Student: What surface does this minibinder cover on its target, a universal stress protein from a Hyphomicrobiales bacterium?

The target: MYNRLLVPIDLGDTESLDNALPTAAALATGADAEVHVMTVVPTAGMAVVSSYLPEGFADRAMDGARETLTKVLEEKKALCGPVTLKGHVTKGSVYQEILHTADALNCDAIVMTAHSPDLKDYLLGPNAARVVRHAKQSVMVIRAP

The starting binder: SLEEKRKEGEKEAREIRERLEKAGISVLDIEVEPKNDKSPVFVFHIDLDEKKLKELVEKLEKQ

Computed backbone of the complex, before any changes:
């Protein structure tokens, strides 16, 4: 079905991959398809307060995110079966980085997880809502219990 | 036409359900939200608990 699927995640909620990775892999066209997991270190609101942060804080946050994502993907790679699994860490505005990465990687789908009991509320957060609104790619919103 | 895009989106939603069910991922519901000049949004609710996840991992590891 899809050749390149983007799975944006929050590193505070890596359990979302337990639903997102098997789903993305099942929708992949075959072993040549790729599942790309990404996370964004949010820096858009930090310009005002950046002078109060220790020197090197942003770089350490990026390094920590890369280390965490690498470990999480190693732990969960079996969920993708034979489908290629790659990780990416970016920084900036969360929804803009998701949209940019989807375009830069030539993704044809974005797979997102929503934790919502309301059937009419397909998105829980403002970043996910903006991704759904603005993405050119197919967007898949998984609602899990 | 809009009706043709809606029918294509509904067909794709059925294919998504079939692929997920074949992979062992039960789909409780799936809805399609069309967007104007963009690909649709598929919203679906899956039943994939810890027990089913372990069974899926075992199945994939045997491949």
């Amino acid at each position: 079905m899809y050749n390149r699927l983007l799975v944006p995640i929050d590193l505070g909620d890596t359990e979302s991959l337990d639903n997102a990775l098997p789903t993305a892999a099942a929708l992949a066209t075959g072993a040549d398809a790729e599942v790309h997991v990404m996370t964004v270190v949010p820096t858009a609101g930090m310009a005002v307060v950046s002078s109060y942060l220790p020197e090197g804080f942003a770089d350490r946050a990026m390094d920590g995110a890369r280390e965490t994502l690498t470990k999480v993907l190693e732990e969960k790679k079996a969920l993708c079966g034979p489908v290629t699994l790659k990780g990416h860490v970016t920084k900036g505005s969360v929804y803009q980085e998701i949209l940019h990465t989807a375009d830069a990687l030539n993704c044809d789908a974005i797979v997102m997880t929503a934790h919502s009991p309301d059937l009419k509320d397909y998105l829980l957060g403002p970043n996910a809502a903006r991704v759904v609104r603005h993405a050119k790619q197919s967007v898949m919103v998984i609602r899990a219990p | 036409s809009l009706e043709e895009k809606r029918k294509e989106g509904e067909k794709e939603a059925r294919e998504i359900r079939e692929r997920l069910e074949k992979a062992g991922i039960s789909v409780l519901d799936i809805e399609v939200e069309p967007k104007n000049d963009k690909s649709p949004v598929f919203v679906f609710h899956i039943d994939l608990d810890e027990k089913k996840l372990k069974e899926l991992v075992e199945k994939l590891e045997k491949q």

Tutor: The binder's second strand pairs with the target's last strand, around Val139 to Arg143. Its helices cover the target's Met1, the helical face from Asp18 to Leu27, and a patch near Leu79. These structures and all outcomes are computed predictions, not measurements. Each mutant is built on the template, meaning the best binder so far, and compared with it.

Student: Is binding worse or better with tyrosine in place of Leu48 and phenylalanine in place of Leu53?

Tutor: Worse, by prediction. Leu48 rests against target Pro22, and Leu53 against target Asp18 and Leu79. Aromatic rings may be too bulky there, but the mutant has no reliable placement to confirm that.

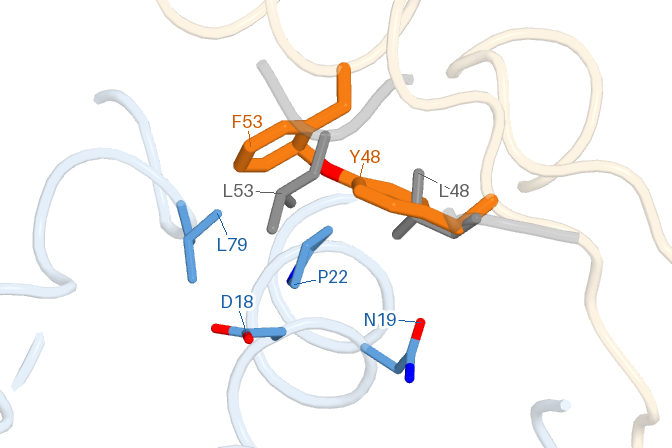
Tyrosine and phenylalanine replace Leu48 and Leu53 near target Asp18, Pro22 and Leu79, with old side chains gray, new ones orange and target residues blue. These views use one predicted model apiece and draw its polar contacts as dashes; a bond that most other predictions lack is treated as absent in the text.

Student: What's the verdict on phenylalanine in place of Leu53 with leucine in place of Gln63?

Tutor: Unfavorable: weaker predicted binding, with an uncertain arrangement. Gln63 has no steady target contact, so suspicion falls on Phe53, shared with the previous mutant but not isolated.

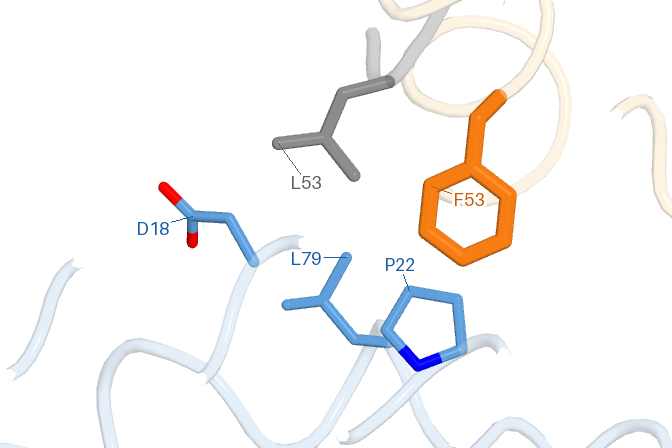
Phenylalanine replaces Leu53, overlaid on the template's pose near target Asp18 and Leu79.

Student: True or false: phenylalanine in place of Arg19 and valine in place of Ile25 would cost some binding.

Tutor: True, predicted binding falls, and the docking is unclear. Arg19, on the first helix, hydrogen-bonds to the backbone of target Ala26 and Ala28, which phenylalanine's ring cannot do. Valine may also reach target Pro22 less well than Ile25.

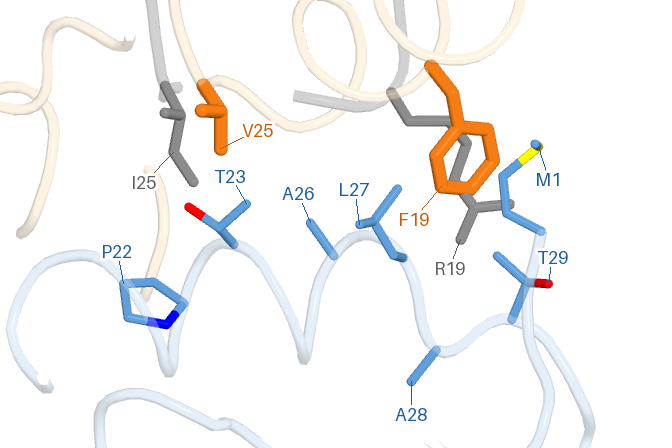
Phenylalanine and valine replace Arg19 and Ile25 near target Met1, Pro22 and Leu27.

Student: Were the binder to carry valines in place of Ile16 and Leu20, tyrosine in place of Arg19 and phenylalanine in place of Ser39, how would it fare?

Tutor: Likely worse than the template. The three helix positions together cover target Met1, Thr23 and Leu27, while Ser39 hydrogen-bonds to target Lys136. Valines might leave gaps and rings might crowd, but no dependable structure settles it.

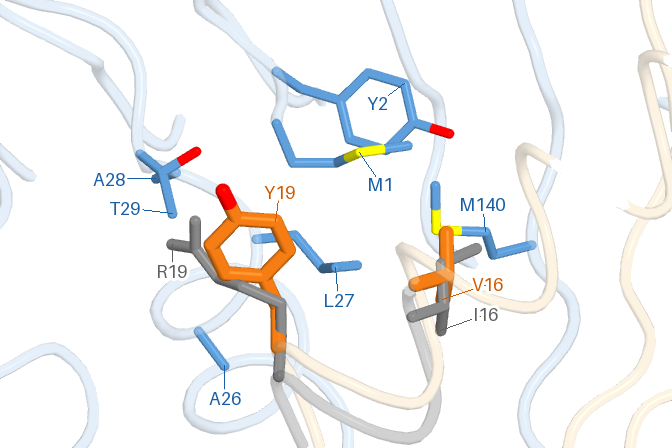
Tyrosine and valine replace Arg19 and Ile16 near target Met1 and Leu27.

Student: What would you expect from lysine in place of Phe44 and histidine in place of Leu48?

Tutor: Expect much weaker binding, with no clear docking. Phe44 sits on the pairing strand against target Thr23, Met140 and Ile142. Burying a charge there is probably costly, though histidine beside target Pro22 may contribute.

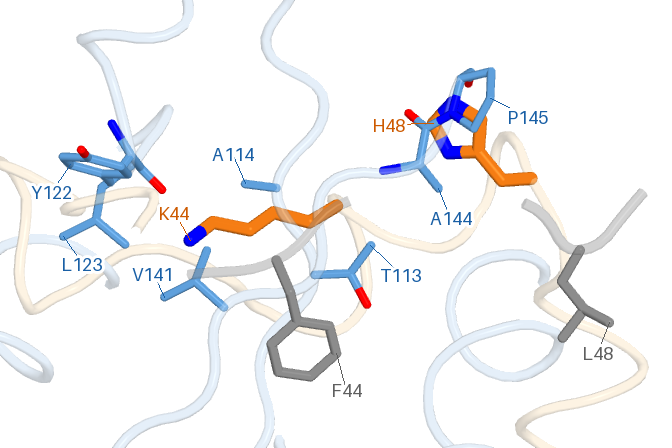
Lysine and histidine replace Phe44 and Leu48, overlaid on the template's pose, with target Tyr122, Val141 and Ala144 drawn.

Student: Is binding worse or better with leucine in place of Val43 and tryptophan in place of Ile46?

Tutor: Worse, as modelled. Val43 meets target Tyr122, Val141 and Arg143, and Ile46 fits against target Asn19 and Ile142. Tryptophan may overfill that space, although the new contacts are unresolved.

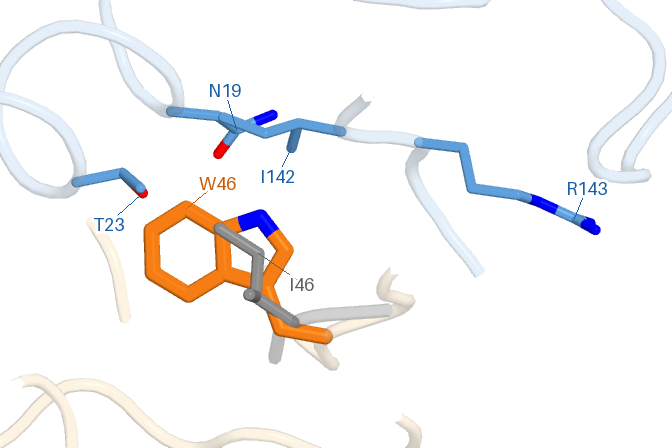
Tryptophan replaces Ile46 near target Asn19 and Ile142.

Student: What's the verdict on lysine in place of Leu20 and arginine in place of Glu31?

Tutor: Very unfavorable: far weaker predicted binding and no trustworthy placement. Glu31 only grazes target Tyr122, whereas Leu20 lies against target Thr23 and Leu27. Putting a charge into that largely nonpolar contact seems the likelier problem.

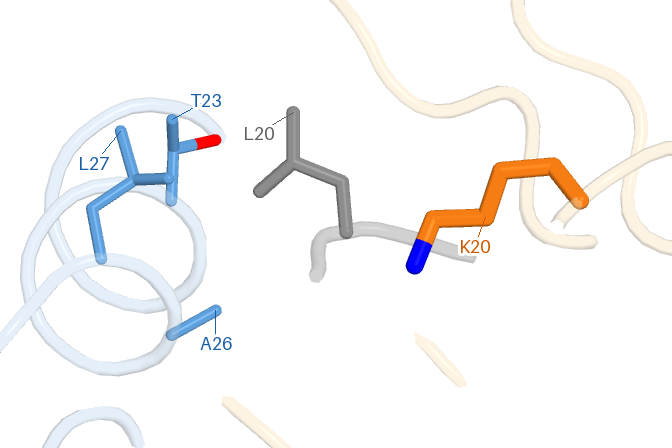
Lysine replaces Leu20, overlaid on the template's pose near target Thr23 and Leu27.

Student: True or false: isoleucine in place of Arg19 and alanine in place of Ser39 would cost some binding.

Tutor: False; predicted binding improves, and this becomes the template. Both side chains give up hydrogen bonds, but Ile19 still covers target Met1 and Leu27, and Ala39 keeps its backbone bond to target Lys136. Isoleucine may suit its greasy neighbors, though neither substitution can claim the gain alone.

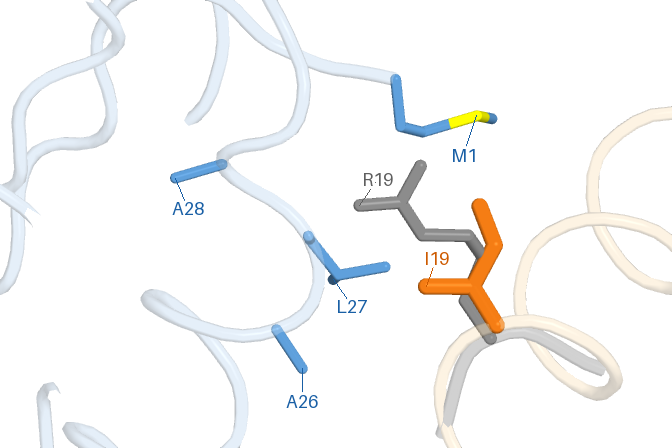
Isoleucine replaces Arg19 near target Met1 and Leu27.

Student: With threonine in place of His45 and tyrosine in place of Leu60, how would the binder fare?

Tutor: Better than the template, by prediction, so both carry forward. His45 only leans on target Arg143, while Thr45 hydrogen-bonds to it and touches target Pro145. On the second helix, Tyr60 extends contact from target Gly81 to Cys80 and Pro82, plausibly because its ring is broader. Either could help.

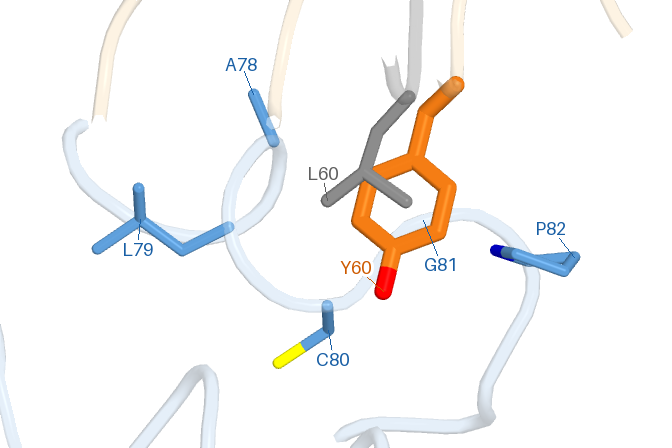
Tyrosine replaces Leu60 near target Cys80, Gly81 and Pro82.

Student: What would you expect from methionines in place of Lys38 and Leu56, tyrosine in place of Phe42 and aspartate in place of Ile46?

Tutor: Expect far weaker binding, with the arrangement uncertain. Aspartate would bring a charge against target Ile142, and tyrosine a hydroxyl near target Met140. Met38 also cannot reproduce lysine's hydrogen bond to the backbone of target Arg133. Any of these might hurt.

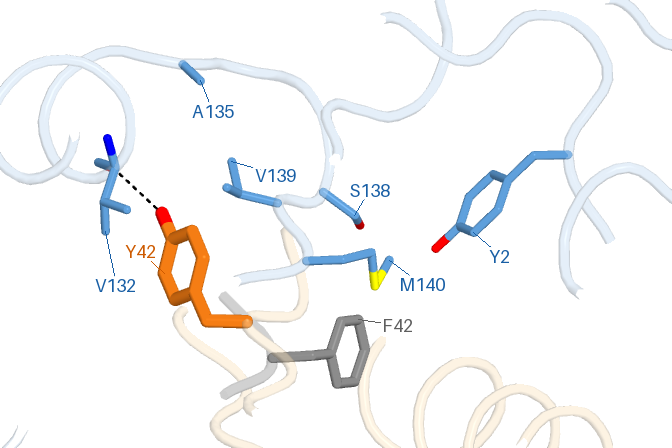
Tyrosine replaces Phe42 near target Val139 and Met140.

Student: Is binding worse or better with methionine in place of Ile25 and valine in place of Leu28?

Tutor: Far worse, the prediction says. Met25 keeps target Pro22 and adds Thr23, position 28 trades target Pro145 for Leu119, and binder Ile46 shifts from target Asn19 to Thr23. That suggests altered packing, but hardly explains so large a loss.

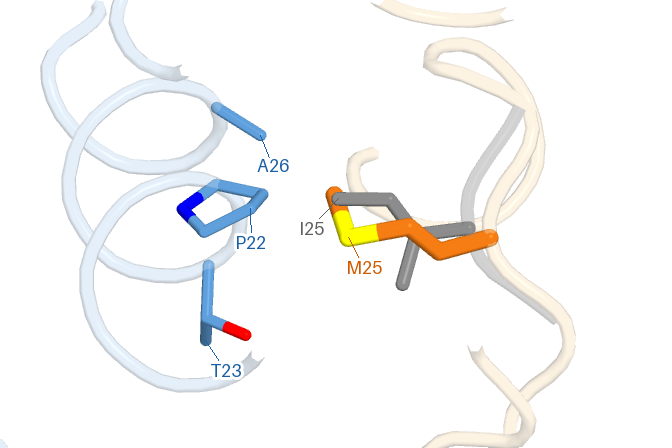
Methionine replaces Ile25 near target Pro22 and Thr23.

Student: What's the verdict on proline in place of Asp29, methionines in place of Ile46 and Leu53, and alanine in place of Leu56?

Tutor: Strongly unfavorable for predicted binding. Met46 preserves isoleucine's contacts, but Pro29 loses the salt bridge to target Arg143 and may distort the binder's first strand. The second helix seems to loosen too, losing target Asp18, Ala78 and Cys80.

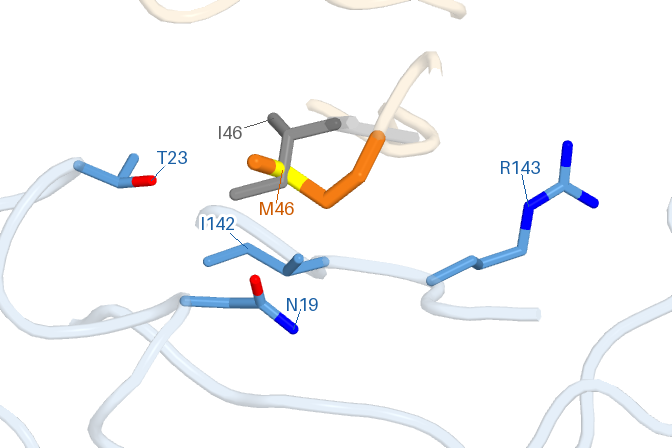
Methionine replaces Ile46 near target Asn19, Ile142 and Arg143.

Student: True or false: leucine in place of Glu31 and alanine in place of Ile46 would cost some binding.

Tutor: True, as computed. Leu31 gains contact with target Leu119, but Ala46 only brushes target Asn19, Thr23 and Ile142, and its backbone bond to target Arg143 is gone. Alanine is probably too small to anchor this end of the strand.

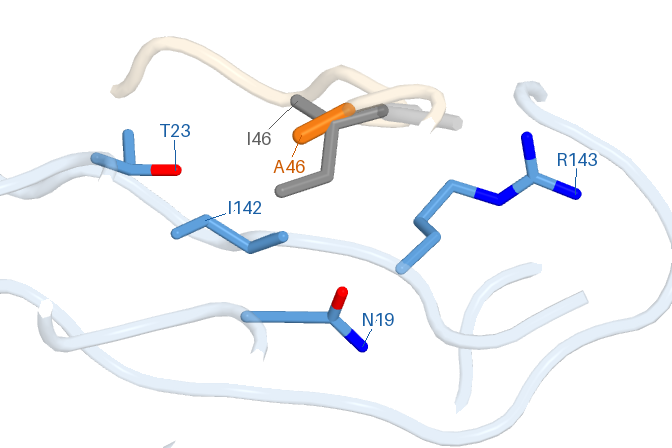
Alanine replaces Ile46 near target Asn19, Thr23 and Ile142.

Student: Were it to carry glutamate in place of Ile19 and glycine in place of Ala39, how would it fare?

Tutor: Likely on par with the template, which stays. Glu19 keeps target Met1 but loses Leu27. Gly39 gives up packing against target Gln137 and Ser138 but adds a backbone bond to target Ala135. Other contacts shift both ways, so gains and losses may cancel.

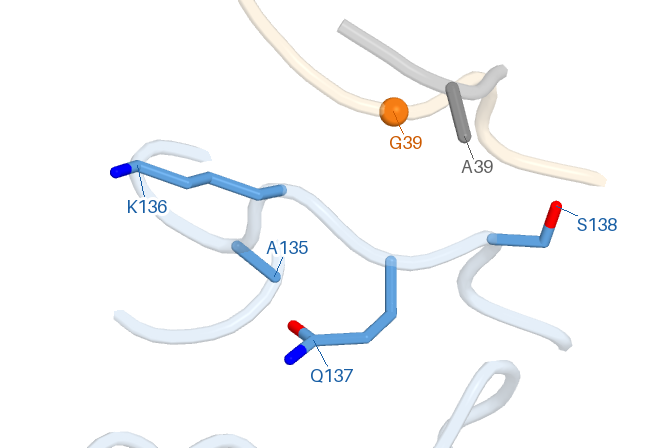
Glycine replaces Ala39 near target Ala135 and Lys136.

Student: What would you expect from methionine in place of Ile19, isoleucine in place of Glu31, alanine in place of Lys38 and lysine in place of Val57?

Tutor: Expect weaker binding. Met19 leaves target Met1 and Leu27 for Thr29, and Ala38 loses the hydrogen bond to target Arg133. Ile31 reaches target Leu119 and Lys57 adds target Leu79, apparently without compensating.

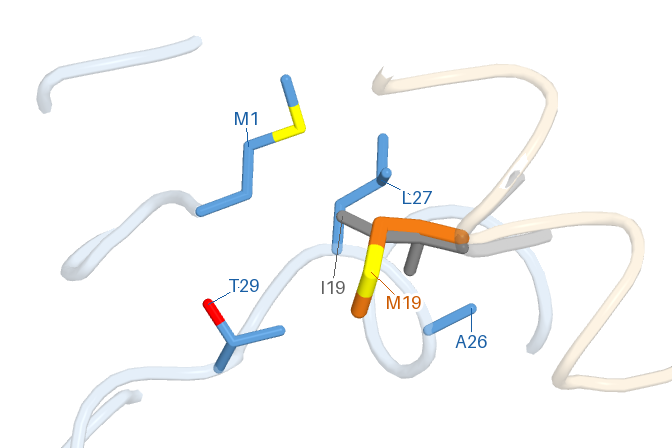
Methionine replaces Ile19 near target Met1, Leu27 and Thr29.

Student: Is binding worse or better with lysine in place of Glu15, proline in place of Ser26, isoleucine in place of Val43 and alanine in place of Lys62?

Tutor: Better, by prediction, and all four enter the template. The contacts don't explain it: Lys15 still touches target Met1, Ile43 keeps target Val141 and Arg143 but loses Tyr122, and the other two make no steady contact. Perhaps proline stiffens its loop, or isoleucine fills the strand interface better.

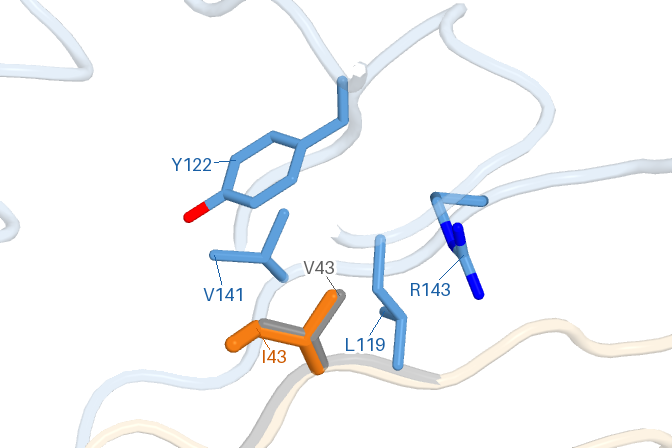
Isoleucine replaces Val43 near target Tyr122, Val141 and Arg143.

Student: What's the verdict on isoleucine in place of Leu53 and lysine in place of Glu55?

Tutor: Unfavorable: weaker modelled binding. Ile53 still meets target Asp18 and position 55 stays off the interface, yet binder Thr45 loses its packing against target Arg143, Ala144 and Pro145. Isoleucine branches near the backbone, which may suit this helix less well.

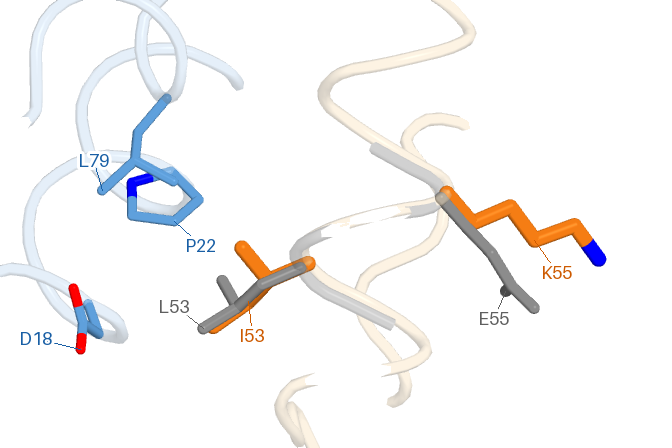
Isoleucine and lysine replace Leu53 and Glu55, with target Asp18, Pro22 and Leu79 drawn.

Student: True or false: histidine in place of Lys38 with isoleucine in place of Leu53 would cost some binding.

Tutor: True, a loss is predicted. His38 keeps target Lys136 and adds Ala135, but binder Phe44 loses target Thr23 and Ile142, and binder Thr45 again loses packing against target Arg143. Ile53 is the shared suspect, though it never appears alone.

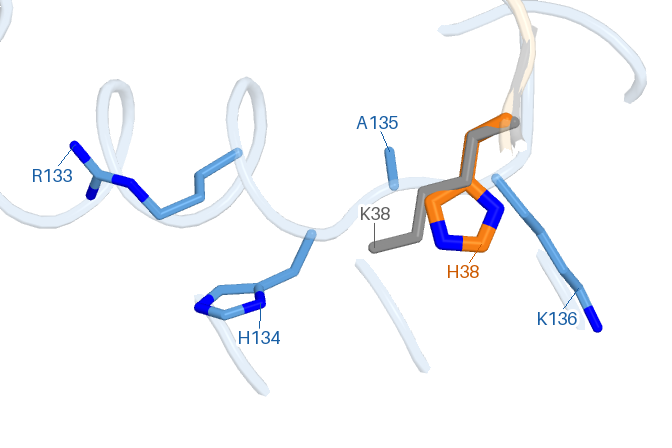
Histidine replaces Lys38 near target Ala135 and Lys136.

Student: Which design comes out best overall?

Tutor: The current template, predicted to bind far better than the start. It carries Lys15, Ile19, Pro26, Ala39, Ile43, Thr45, Tyr60 and Ala62.

Its sequence: SLEEKRKEGEKEARKIREILEKAGIPVLDIEVEPKNDKAPVFIFTIDLDEKKLKELVEKYEAQ

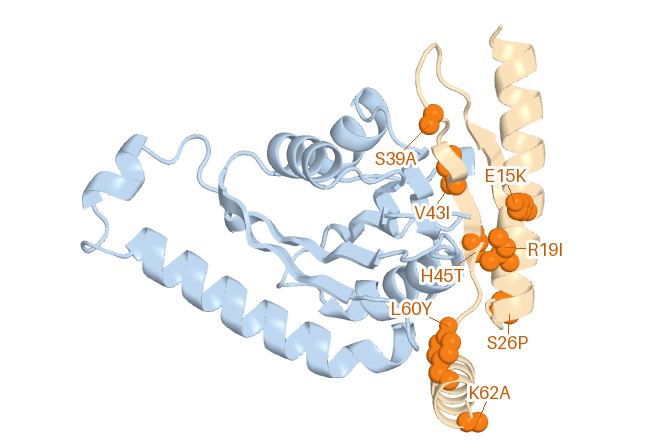
The final complex, with the target pale blue, the binder pale orange and side chains that differ from the start as orange spheres.

Student: So what does this target want from a binder?

Tutor: The predictions favor a strand that pairs its backbone with target Val139, Val141 and Arg143 and carries nonpolar side chains: Val41, Phe42, Ile43, Phe44 and a medium-sized one such as Ile46. Binder Thr45 and Asp29 give target Arg143 a hydrogen bond and a salt bridge, while a small residue at binder position 39 suits the loop beside target Lys136.

Around that strand, they favor aliphatic side chains at binder positions 16, 20 and 25, covering target Met1, Pro22, Thr23 and Leu27. Binder Ile19 fits there too, though glutamate is tolerated alongside Gly39. On the second helix, they favor keeping Leu53 and laying Tyr60 over target Cys80 to Pro82.

They disfavor mutants with charges at binder positions 20, 44 or 46, a very large or very small residue at 46, proline at 29, or replacements for Ile25, Lys38, Leu48 or Leu53. Since every mutant combines substitutions, each single-position preference remains an inference.